# A minibinder against acetoacetate decarboxylase, mutation by mutation

The starting design is a 79-residue minibinder that sets a β-sheet and a helix against the strands of acetoacetate decarboxylase from Solirubrobacter. Nothing here is measured: every structure and outcome is a computed prediction.

Target: MPHPPAPWQLNGELVIVPAFTAGRQVGGVMLADYTSGTLVYRELIVFSHATTKGMVVSHIYVDDPQSMSGGHEIWGLPKELATFTYERSSFTARQGDTTLLQAKVRRRPGFLPIVIPTPITSSAGQTIGRARIKAAPALVELQIPATSPFAYLGLAGRHVALAGDDLRLHMPPPS

Starting design: MEVELYFYQKDDGNPVLKLVVDDDGDKYIYSLELEKDDDDDKVKVRIRYEENGKLVDEKEKKFDKDDEEFNEKLYDLLF

Structure prediction before any mutation:
């Protein structure tokens, strides 16, 4: 599948749910809706833990085959295809008949400029993404069925989160 | 004003969530760290607030390591 070369500039909205996983490691969930830039697509990222070299992406899902191909080939990210739906304030990610995750997000308009450096390590090397968002505190309830591949991480429940508008994500090539 | 959010593991293995606010050279740091407890079945959550490199406030609470409601109880601690 052809894909745009790095760097990618991805703009839209972002919900970040920092959490501690099973085994009490730092991780979390990111829900992104890229509405302009290099590609237009939605993304669910699951972080299982961190190392001194960056956050480890254990699971990552997108609804764009070009994004999947680029994620594999440029950054070595294990992107899989999924479908995403919004119903009221609920976000649902599915893969075939399997529900991966449902999130209920209670948010307000963003007001606080935030920069989130995202060091990610993979087989392709290290990449330091930078997300700039206009954010506000949010409340997120995660429902993660036992059939979900990342249910073992123990991320279900209520979380304090950040929800941001005017997302500008810069993803450089690996160094 | 710049605000940065960090997720990392310290060299000693302790996971950290940190929010750094830089407001015209004044630096405010809010951090949440998981530490080992003397009881092997427990983990300690430590919440710190610093201003310009000085610790201003700190609190802690113990949790069972295998508490299936850990994130829910952490949510309640913060609010």
């Amino acid at each position: 599948m052809p894909h745009p070369p790095a760097p990618w500039q991805l703009n839209g909205e972002l919900v970040i749910v920092p959490a501690f996983t099973a085994g009490r490691q730092v991780g979390g969930v990111m829900l992104a809706d890229y509405t302009s830039g290099t590609l237009v697509y939605r993304e669910l990222i699951v972080f299982s833990h961190a190392t001194t070299k960056g956050m480890v992406v254990s699971h990552i899902y997108v609804d764009d085959p070009q994004s999947m191909s680029g994620g594999h080939e440029i950054w070595g990210l294990p992107k899989e295809l999924a479908t995403f739906t919004y119903e009221r304030s609920s976000f649902t990610a599915r893969q075939g008949d399997t529900t991966l995750l449902q999130a209920k997000v209670r948010r307000r308009p963003g007001f606080l400029p935030i920069v989130i450096p995202t060091p990610i390590t993979s087989s392709a090397g290290q990449t330091i993404g930078r997300a700039r968002i206009k954010a506000a505190p949010a409340l997120v309830e995660l429902q993660i069925p036992a059939t979900s591949p990342f249910a073992y991480l123990g991320l279900a429940g209520r979380h304090v989160a950040l929800a941001g508008d005017d997302l500008r994500l810069h993803m450089p090539p690996p160094s | 004003m710049e605000v940065e959010l960090y997720f990392y593991q310290k060299d000693d293995g302790n996971p950290v969530l940190k929010l750094v606010v830089d407001d015209d050279g004044d630096k405010y740091i809010y951090s949440l760290e998981l530490e080992k407890d003397d009881d092997d079945d427990k983990v300690k959550v430590r919440i710190r607030y610093e201003e310009n490199g000085k610790l201003v406030d700190e609190k802690e609470k113990k949790f069972d390591k295998d508490d299936e409601e850990f994130n829910e109880k952490l949510y309640d601690l913060l609010f």

The binder's first strand pairs with the target through backbone hydrogen bonds from Val3 and Leu5 to target Val115. Further along, binder Phe7 nestles among target Ile16, Pro18, Val26 and Met55. Binder Pro15, Leu17, Leu32, Leu34, Phe70 and Leu74 surround target Phe20. On the binder's helix, Tyr75 lies across target Leu139, Arg158, His159 and Val160, while Glu72 and Asp76 form salt bridges with that arginine.

Each mutant is built from, and compared with, the best design so far, called the incumbent.

## Phe70→Leu

The Phe70→Leu mutant's predicted grip on the target is about as tight as before, so the incumbent stays. The phenylalanine, on the helix, touches target Phe20 and Arg24, whereas leucine reaches only Phe20. A smaller hydrophobic side chain apparently suffices in this pose.

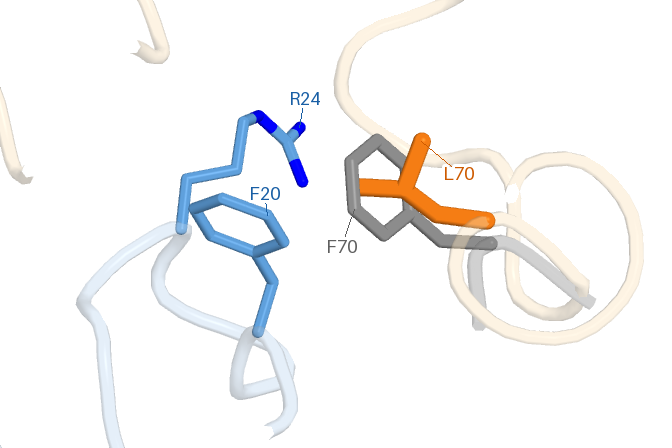
Phe70→Leu, with the old side chain in gray, the new one in orange, and target Phe20 and Arg24 in blue. Each close-up shows one of several predicted models, with close polar atoms joined by dashes; the discussion ignores those that don't recur across predictions.

## Tyr8→Lys

In the model, Tyr8→Lys renders the binder neither more nor less sticky, and it is not kept. Both side chains merely graze target Val26 and Ala50 from the first strand, so there is probably little packing to lose.

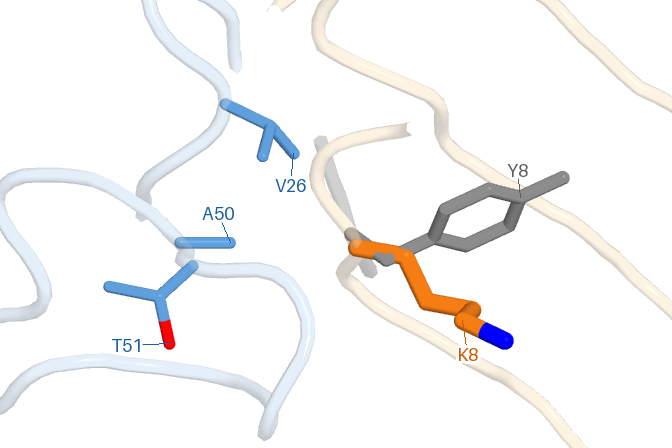
Tyr8→Lys beside target Val26, Ala50 and Thr51.

## Pro15→Arg

Consider Pro15→Arg, which worsens predicted binding and is dropped. The proline, on the second strand, rests against target Phe20, Gln25 and Val26. The mutant cannot be placed reliably, but a long, charged side chain plausibly suits this largely nonpolar spot poorly.

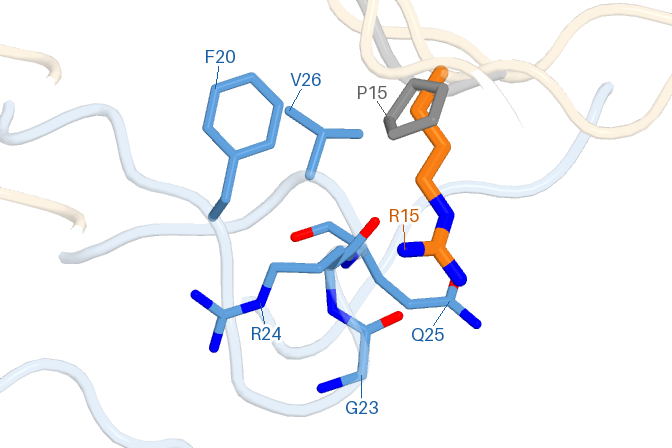
Pro15→Arg overlaid on the incumbent's pose, near target Phe20, Gln25 and Val26.

## Asp67→Ala

Asp67→Ala is likely a setback and is set aside. The loop aspartate only brushes target Arg24, and the mutant's position is uncertain. Alanine may forfeit a long-range attraction to the arginine, though so faint a contact explains little.

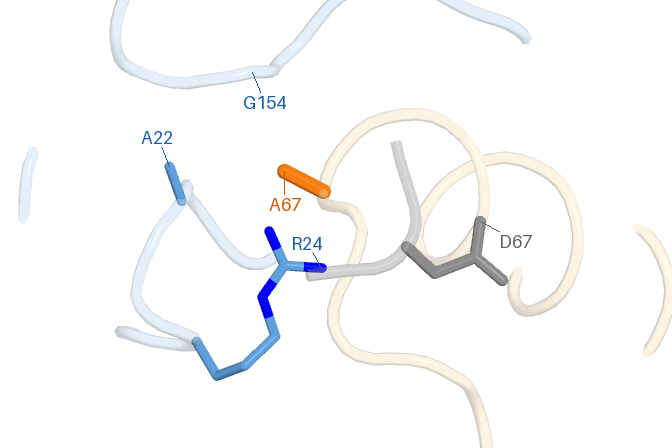
Asp67→Ala overlaid on the incumbent's pose, near target Ala22, Arg24 and Gly154.

## Phe70→Gln

The Phe70→Gln mutant's modelled grip is looser, and the incumbent stands. The ring lies against target Phe20 and Arg24; with glutamine, no dependable arrangement emerges. Since leucine is tolerated, the polar amide is a likely culprit.

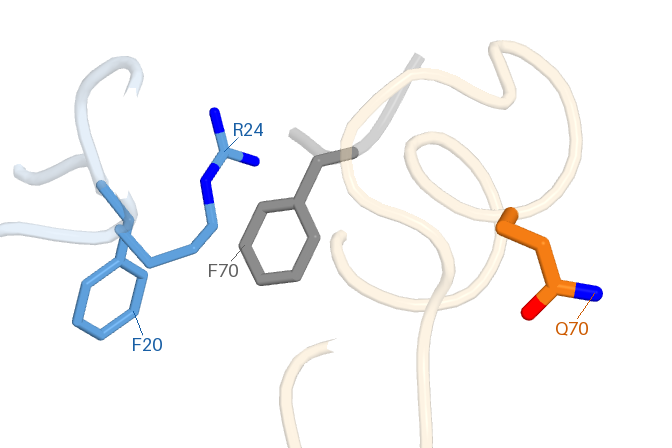
Phe70→Gln overlaid on the incumbent's pose, near target Phe20 and Arg24.

## Val3→Gly

By prediction, Val3→Gly renders the binder far stickier, and this mutant becomes the incumbent. Valine leans on target Leu112 and Ile114. Glycine gives up that packing but keeps the backbone hydrogen bond to target Val115 and adds one to Pro113. Next door, binder Glu4 now meets target Pro117. Removing the side chain seems to let the strands pair more fully.

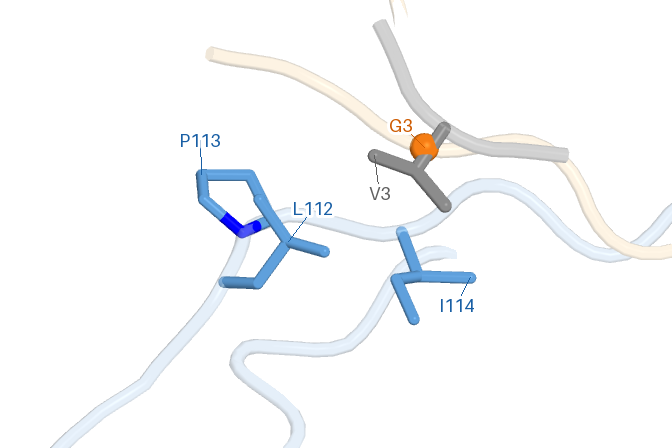
Val3→Gly beside target Leu112, Pro113 and Ile114.

## Asn71→Tyr and Tyr75→Leu

Consider Asn71→Tyr with Tyr75→Leu, a pair that greatly worsens predicted binding and is discarded. On the incumbent's helix, Asn71 hydrogen-bonds to the backbone of target Phe20 and touches His159, while Tyr75 covers target Leu139, His159 and Val160. The mutant has no trustworthy placement. A bulky ring may be unable to replace the asparagine's hydrogen bond, but either mutation could be responsible.

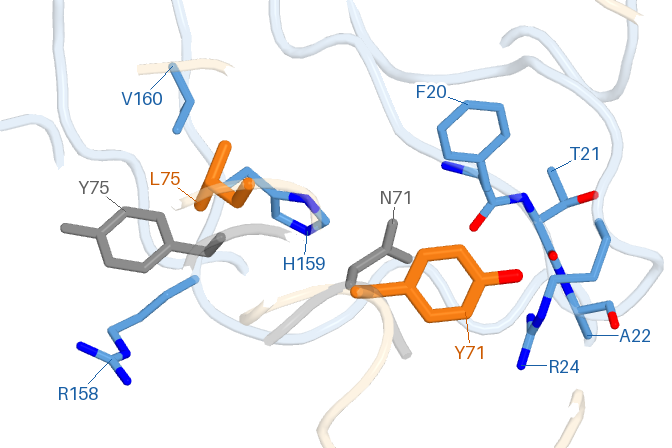
Asn71→Tyr and Tyr75→Leu overlaid on the incumbent's pose, near target Phe20, His159 and Val160.

## Pro15→Ala and Tyr75→Val

Pro15→Ala with Tyr75→Val is likely a large improvement, and both join Gly3 in the new incumbent. At position 15, proline's contact with target Val26 gives way to alanine's with Phe20 and Arg24. At position 75, valine keeps target His159 and Val160 and exchanges Leu139 for Arg158.

The effects spread: binder Phe7 gains target Phe47, binder Tyr8 settles onto target Ala50 and Thr51, and binder Phe70 leaves target Phe20. Ridding a strand of proline and trimming the helix face may let the binder reseat itself, although neither mutation can be credited alone.

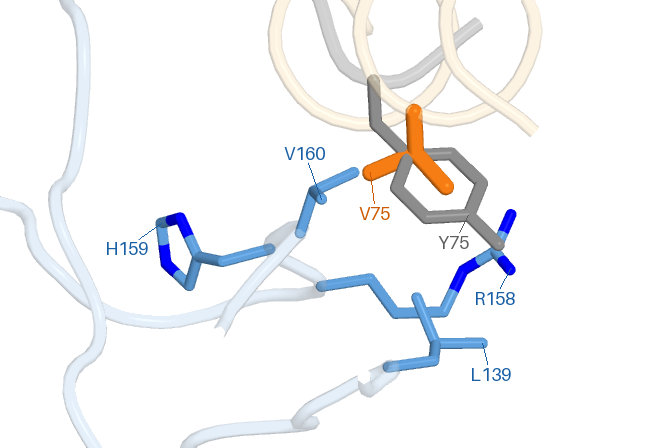
Tyr75→Val beside target Leu139, Arg158, His159 and Val160.

## Gln9→Lys and Glu72→Asp

With Gln9→Lys and Glu72→Asp, the computed grip is far looser, so neither is kept. The glutamine hydrogen-bonds to the backbone of target Arg24 and pairs its own backbone with target Ala50; lysine simply rests against Ala50. On the helix, aspartate preserves glutamate's salt bridge to target Arg158, trading packing for hydrogen bonds. Binder Tyr8 also loses target Ala50 and Thr51. This suggests trouble along the first strand, without isolating the cause.

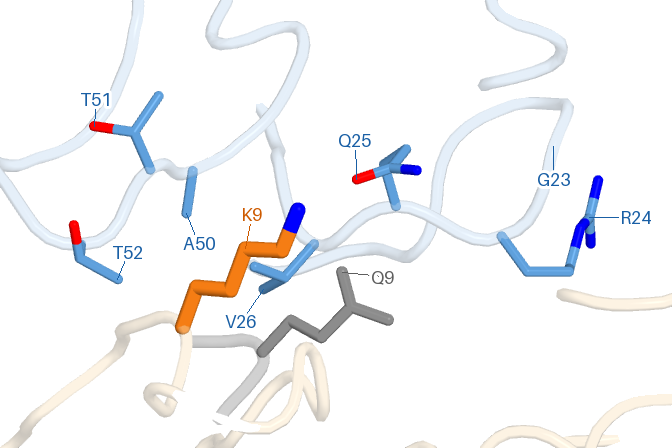
Gln9→Lys beside target Arg24, Ala50 and Thr51.

## Gly3→Leu and Tyr8→Gly

As modelled, Gly3→Leu and Tyr8→Gly render the binder far less sticky, and the incumbent remains. Leucine recovers valine's old contacts with target Leu112 and Ile114 but loses the backbone bond to Pro113. Glycine at position 8 surrenders the ring's packing against target Ala50, Thr51 and Thr52. Both losses could plausibly contribute.

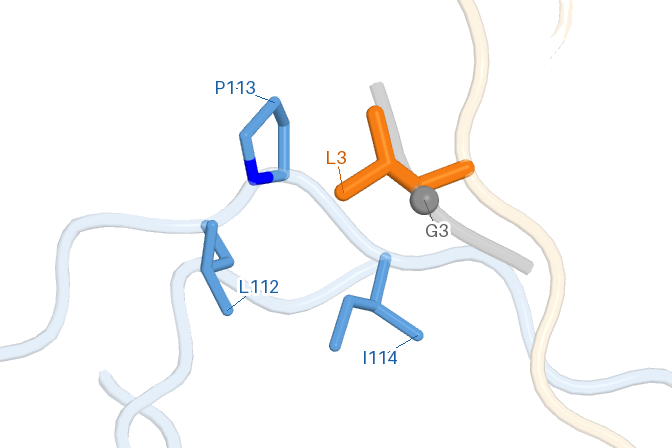
Gly3→Leu beside target Leu112, Pro113 and Ile114.

## Asn14→Asp and Leu34→Ile

Consider Asn14→Asp with Leu34→Ile, which together leave predicted binding about the same and are not adopted. On the second strand, aspartate turns a hydrogen bond with target Arg24 into a salt bridge. On the third, isoleucine touches target Phe20 and Arg24 just as leucine does. Both positions thus keep their partners.

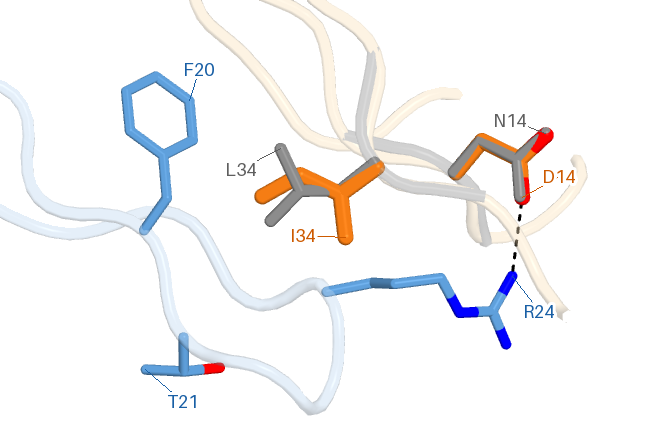
Asn14→Asp and Leu34→Ile beside target Phe20, Thr21 and Arg24.

## Asn14→Asp

Asn14→Asp alone is likely a setback, so asparagine stays. The salt bridge to target Arg24 forms again, while binder Lys65 loses target Ala22 and binder Phe79 loses target Ala138. A charge pair need not beat a neutral hydrogen bond, since stripping water from charges is costly. Isoleucine at position 34 seems to offset the penalty in the previous mutant, though its contacts do not show how.

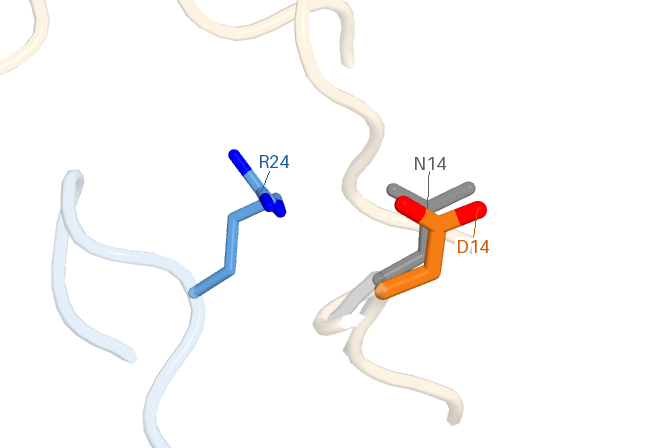
Asn14→Asp beside target Arg24.

## Phe7→Met

The Phe7→Met mutant's expected grip is far looser, and it is rejected. Phenylalanine fills a hydrophobic patch of target Ile16, Pro18, Phe47 and Met55. Methionine keeps Ile16 and Pro18 and picks up Val26, but misses Phe47 and Met55. Binder Tyr8 also comes away from target Ala50, Thr51 and Thr52. The broad, rigid ring probably anchors this strand better than a flexible chain can.

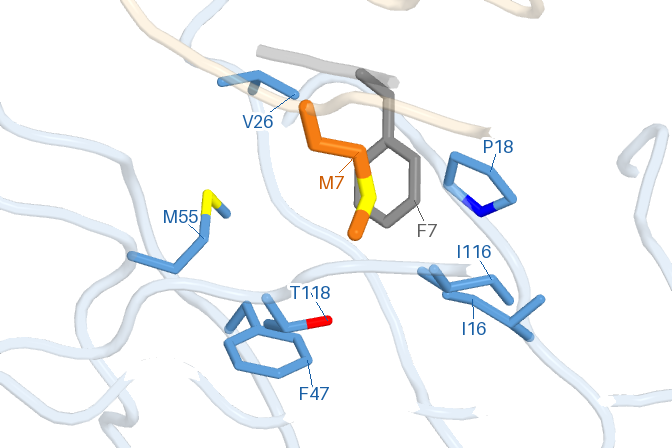
Phe7→Met among target Ile16, Pro18, Val26, Phe47 and Met55.

## Phe70→Ile

In the prediction, Phe70→Ile renders the binder much less sticky, so phenylalanine remains. In this incumbent the ring lies on target Thr21 and Ala22. Isoleucine instead contacts target Phe20 and Arg24, and binder Tyr8 again loses its packing. Leucine's earlier tolerance belongs to a different pose; the present one may need the ring's reach, or the helix may accommodate β-branched isoleucine poorly here.

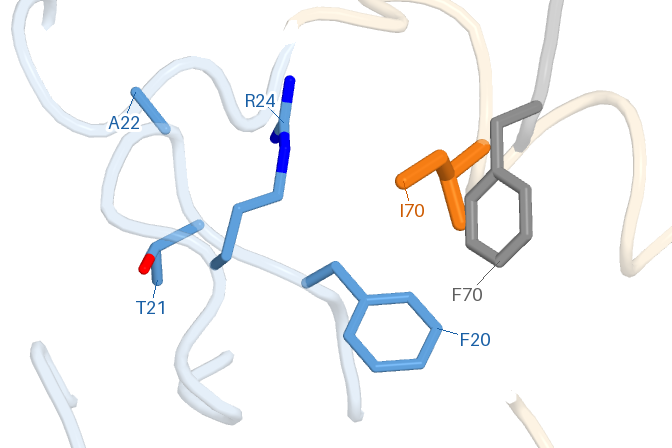
Phe70→Ile beside target Phe20, Thr21, Ala22 and Arg24.

## Tyr8→Ile and Leu78→Glu

Consider Tyr8→Ile with Leu78→Glu, a combination that sharply worsens computed binding and is dropped. The tyrosine spans target Ala50, Thr51 and Thr52, and the helix leucine sits on target Val160. The mutant's pose is unresolved. Losing a flat ring and putting a charge against valine are both plausible costs, but they cannot be separated.

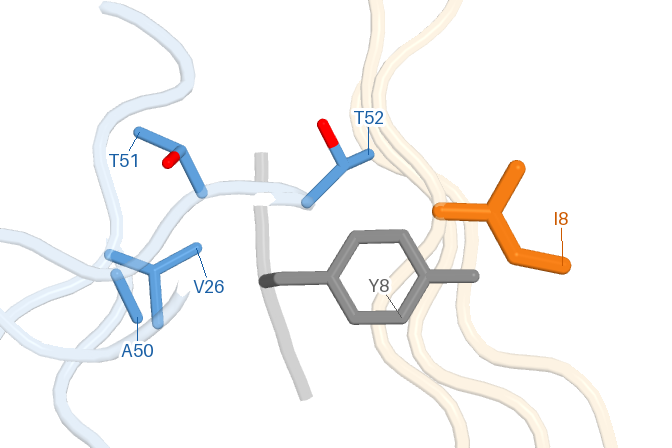
Tyr8→Ile overlaid on the incumbent's pose, near target Val26, Ala50, Thr51 and Thr52.

## Glu2→Asn

Glu2→Asn is likely a large setback and is not carried forward. Glutamate lies against target Val115 and forms a salt bridge with Arg132. The shorter, neutral asparagine does neither, only skimming target Leu112 and Pro113. Binder Phe7 and Tyr8 lose contacts too, suggesting that the glutamate helps position the whole first strand.

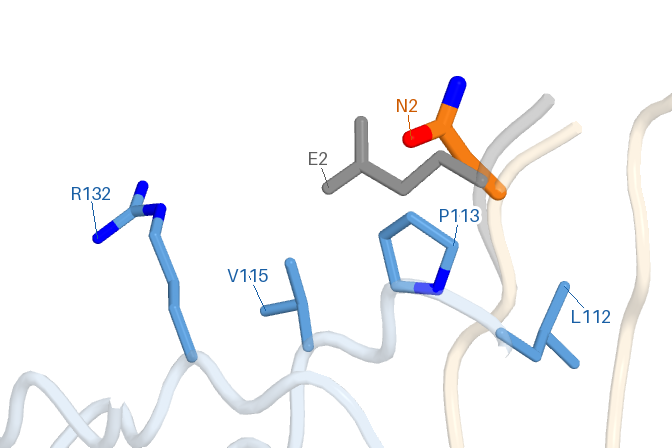
Glu2→Asn beside target Leu112, Pro113, Val115 and Arg132.

## Leu5→Tyr and Leu74→Phe

With Leu5→Tyr and Leu74→Phe, the predicted grip is much looser, and the incumbent holds. Tyrosine retains leucine's backbone bond to target Val115 and its contacts with Ile116 and Leu162, while adding Ile114. Phenylalanine presses on target Phe20, which binder Leu74 hardly reaches. Binder Asp11 loses a hydrogen bond to target Thr52, and binder Phe79 loses target Ala138, but the contacts do not readily explain so large a drop.

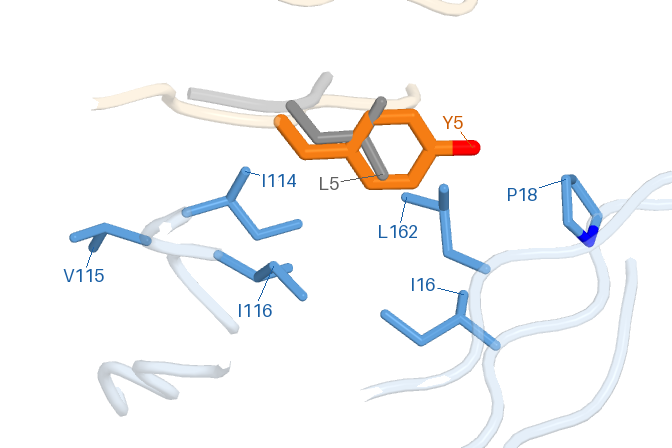
Leu5→Tyr beside target Ile114, Val115, Ile116 and Leu162.

## Leu19→Val and Phe79→Glu

In the model, Leu19→Val and Phe79→Glu render the binder less sticky, and neither is retained. Position 19 is marginal either way, grazing target Ile114. The terminal phenylalanine covers target Ala138, Leu139 and Val160, whereas glutamate leaves them for a salt bridge with target Arg158. That exchange is the more obvious suspect, though the valine may contribute.

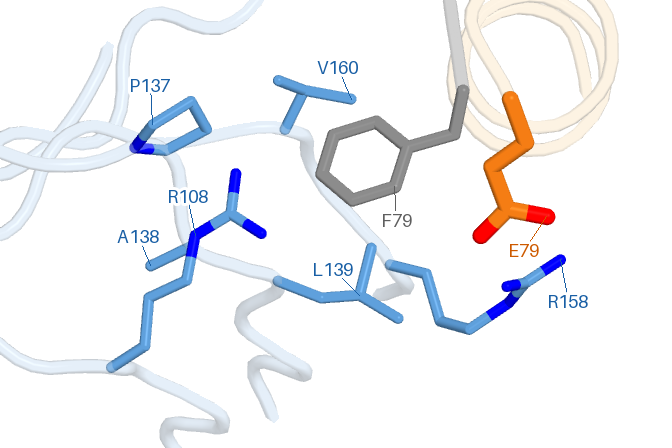
Phe79→Glu beside target Ala138, Leu139, Arg158 and Val160.

## The resulting design

The best design overall carries Val3→Gly, Pro15→Ala and Tyr75→Val. It is predicted to bind far better than the start, with a confidently modelled interface.

Final design: MEGELYFYQKDDGNAVLKLVVDDDGDKYIYSLELEKDDDDDKVKVRIRYEENGKLVDEKEKKFDKDDEEFNEKLVDLLF

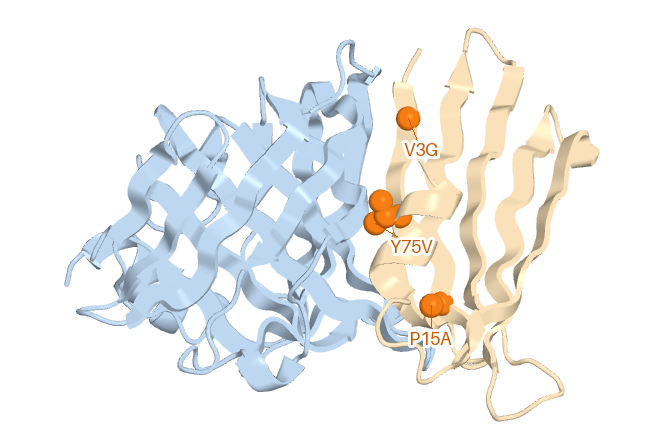
The final complex, with the target in pale blue, the binder in pale orange, and side chains that differ from the start as orange spheres.

## What this target wants from a binder

The predictions favor a first strand whose backbone pairs with target Pro113 and Val115, with glycine at binder position 3. Along that strand, they favor Glu2 to reach target Arg132 and aromatic Phe7 to fill the patch at target Ile16, Pro18, Phe47 and Met55. Binder Leu5, Tyr8 and Gln9 also appear useful, though the evidence comes from paired mutations. Loss of Tyr8's packing on target Ala50 and Thr51 recurs in several of the poorest mutants.

Around target Phe20 through Arg24, the preferred binder offers neutral Asn14, small Ala15, hydrophobic Leu17 and Leu34, and the ring of Phe70. The gain with Ala15 is shared with compact Val75. That valine, with binder Leu78 and Phe79, gives target Val160 a nonpolar cover, while acidic Glu72 and Asp76 pair with target Arg158.

The predictions argue against bulk at binder position 3, arginine at 15, glutamine or isoleucine at 70 and alanine at 67. Less certainly, they disfavor larger rings at 5 and 74 and charges at 78 and 79. An extra contact or salt bridge is not enough on this surface: the favored binder preserves the strand pairing and keeps the target's hydrophobic patches covered.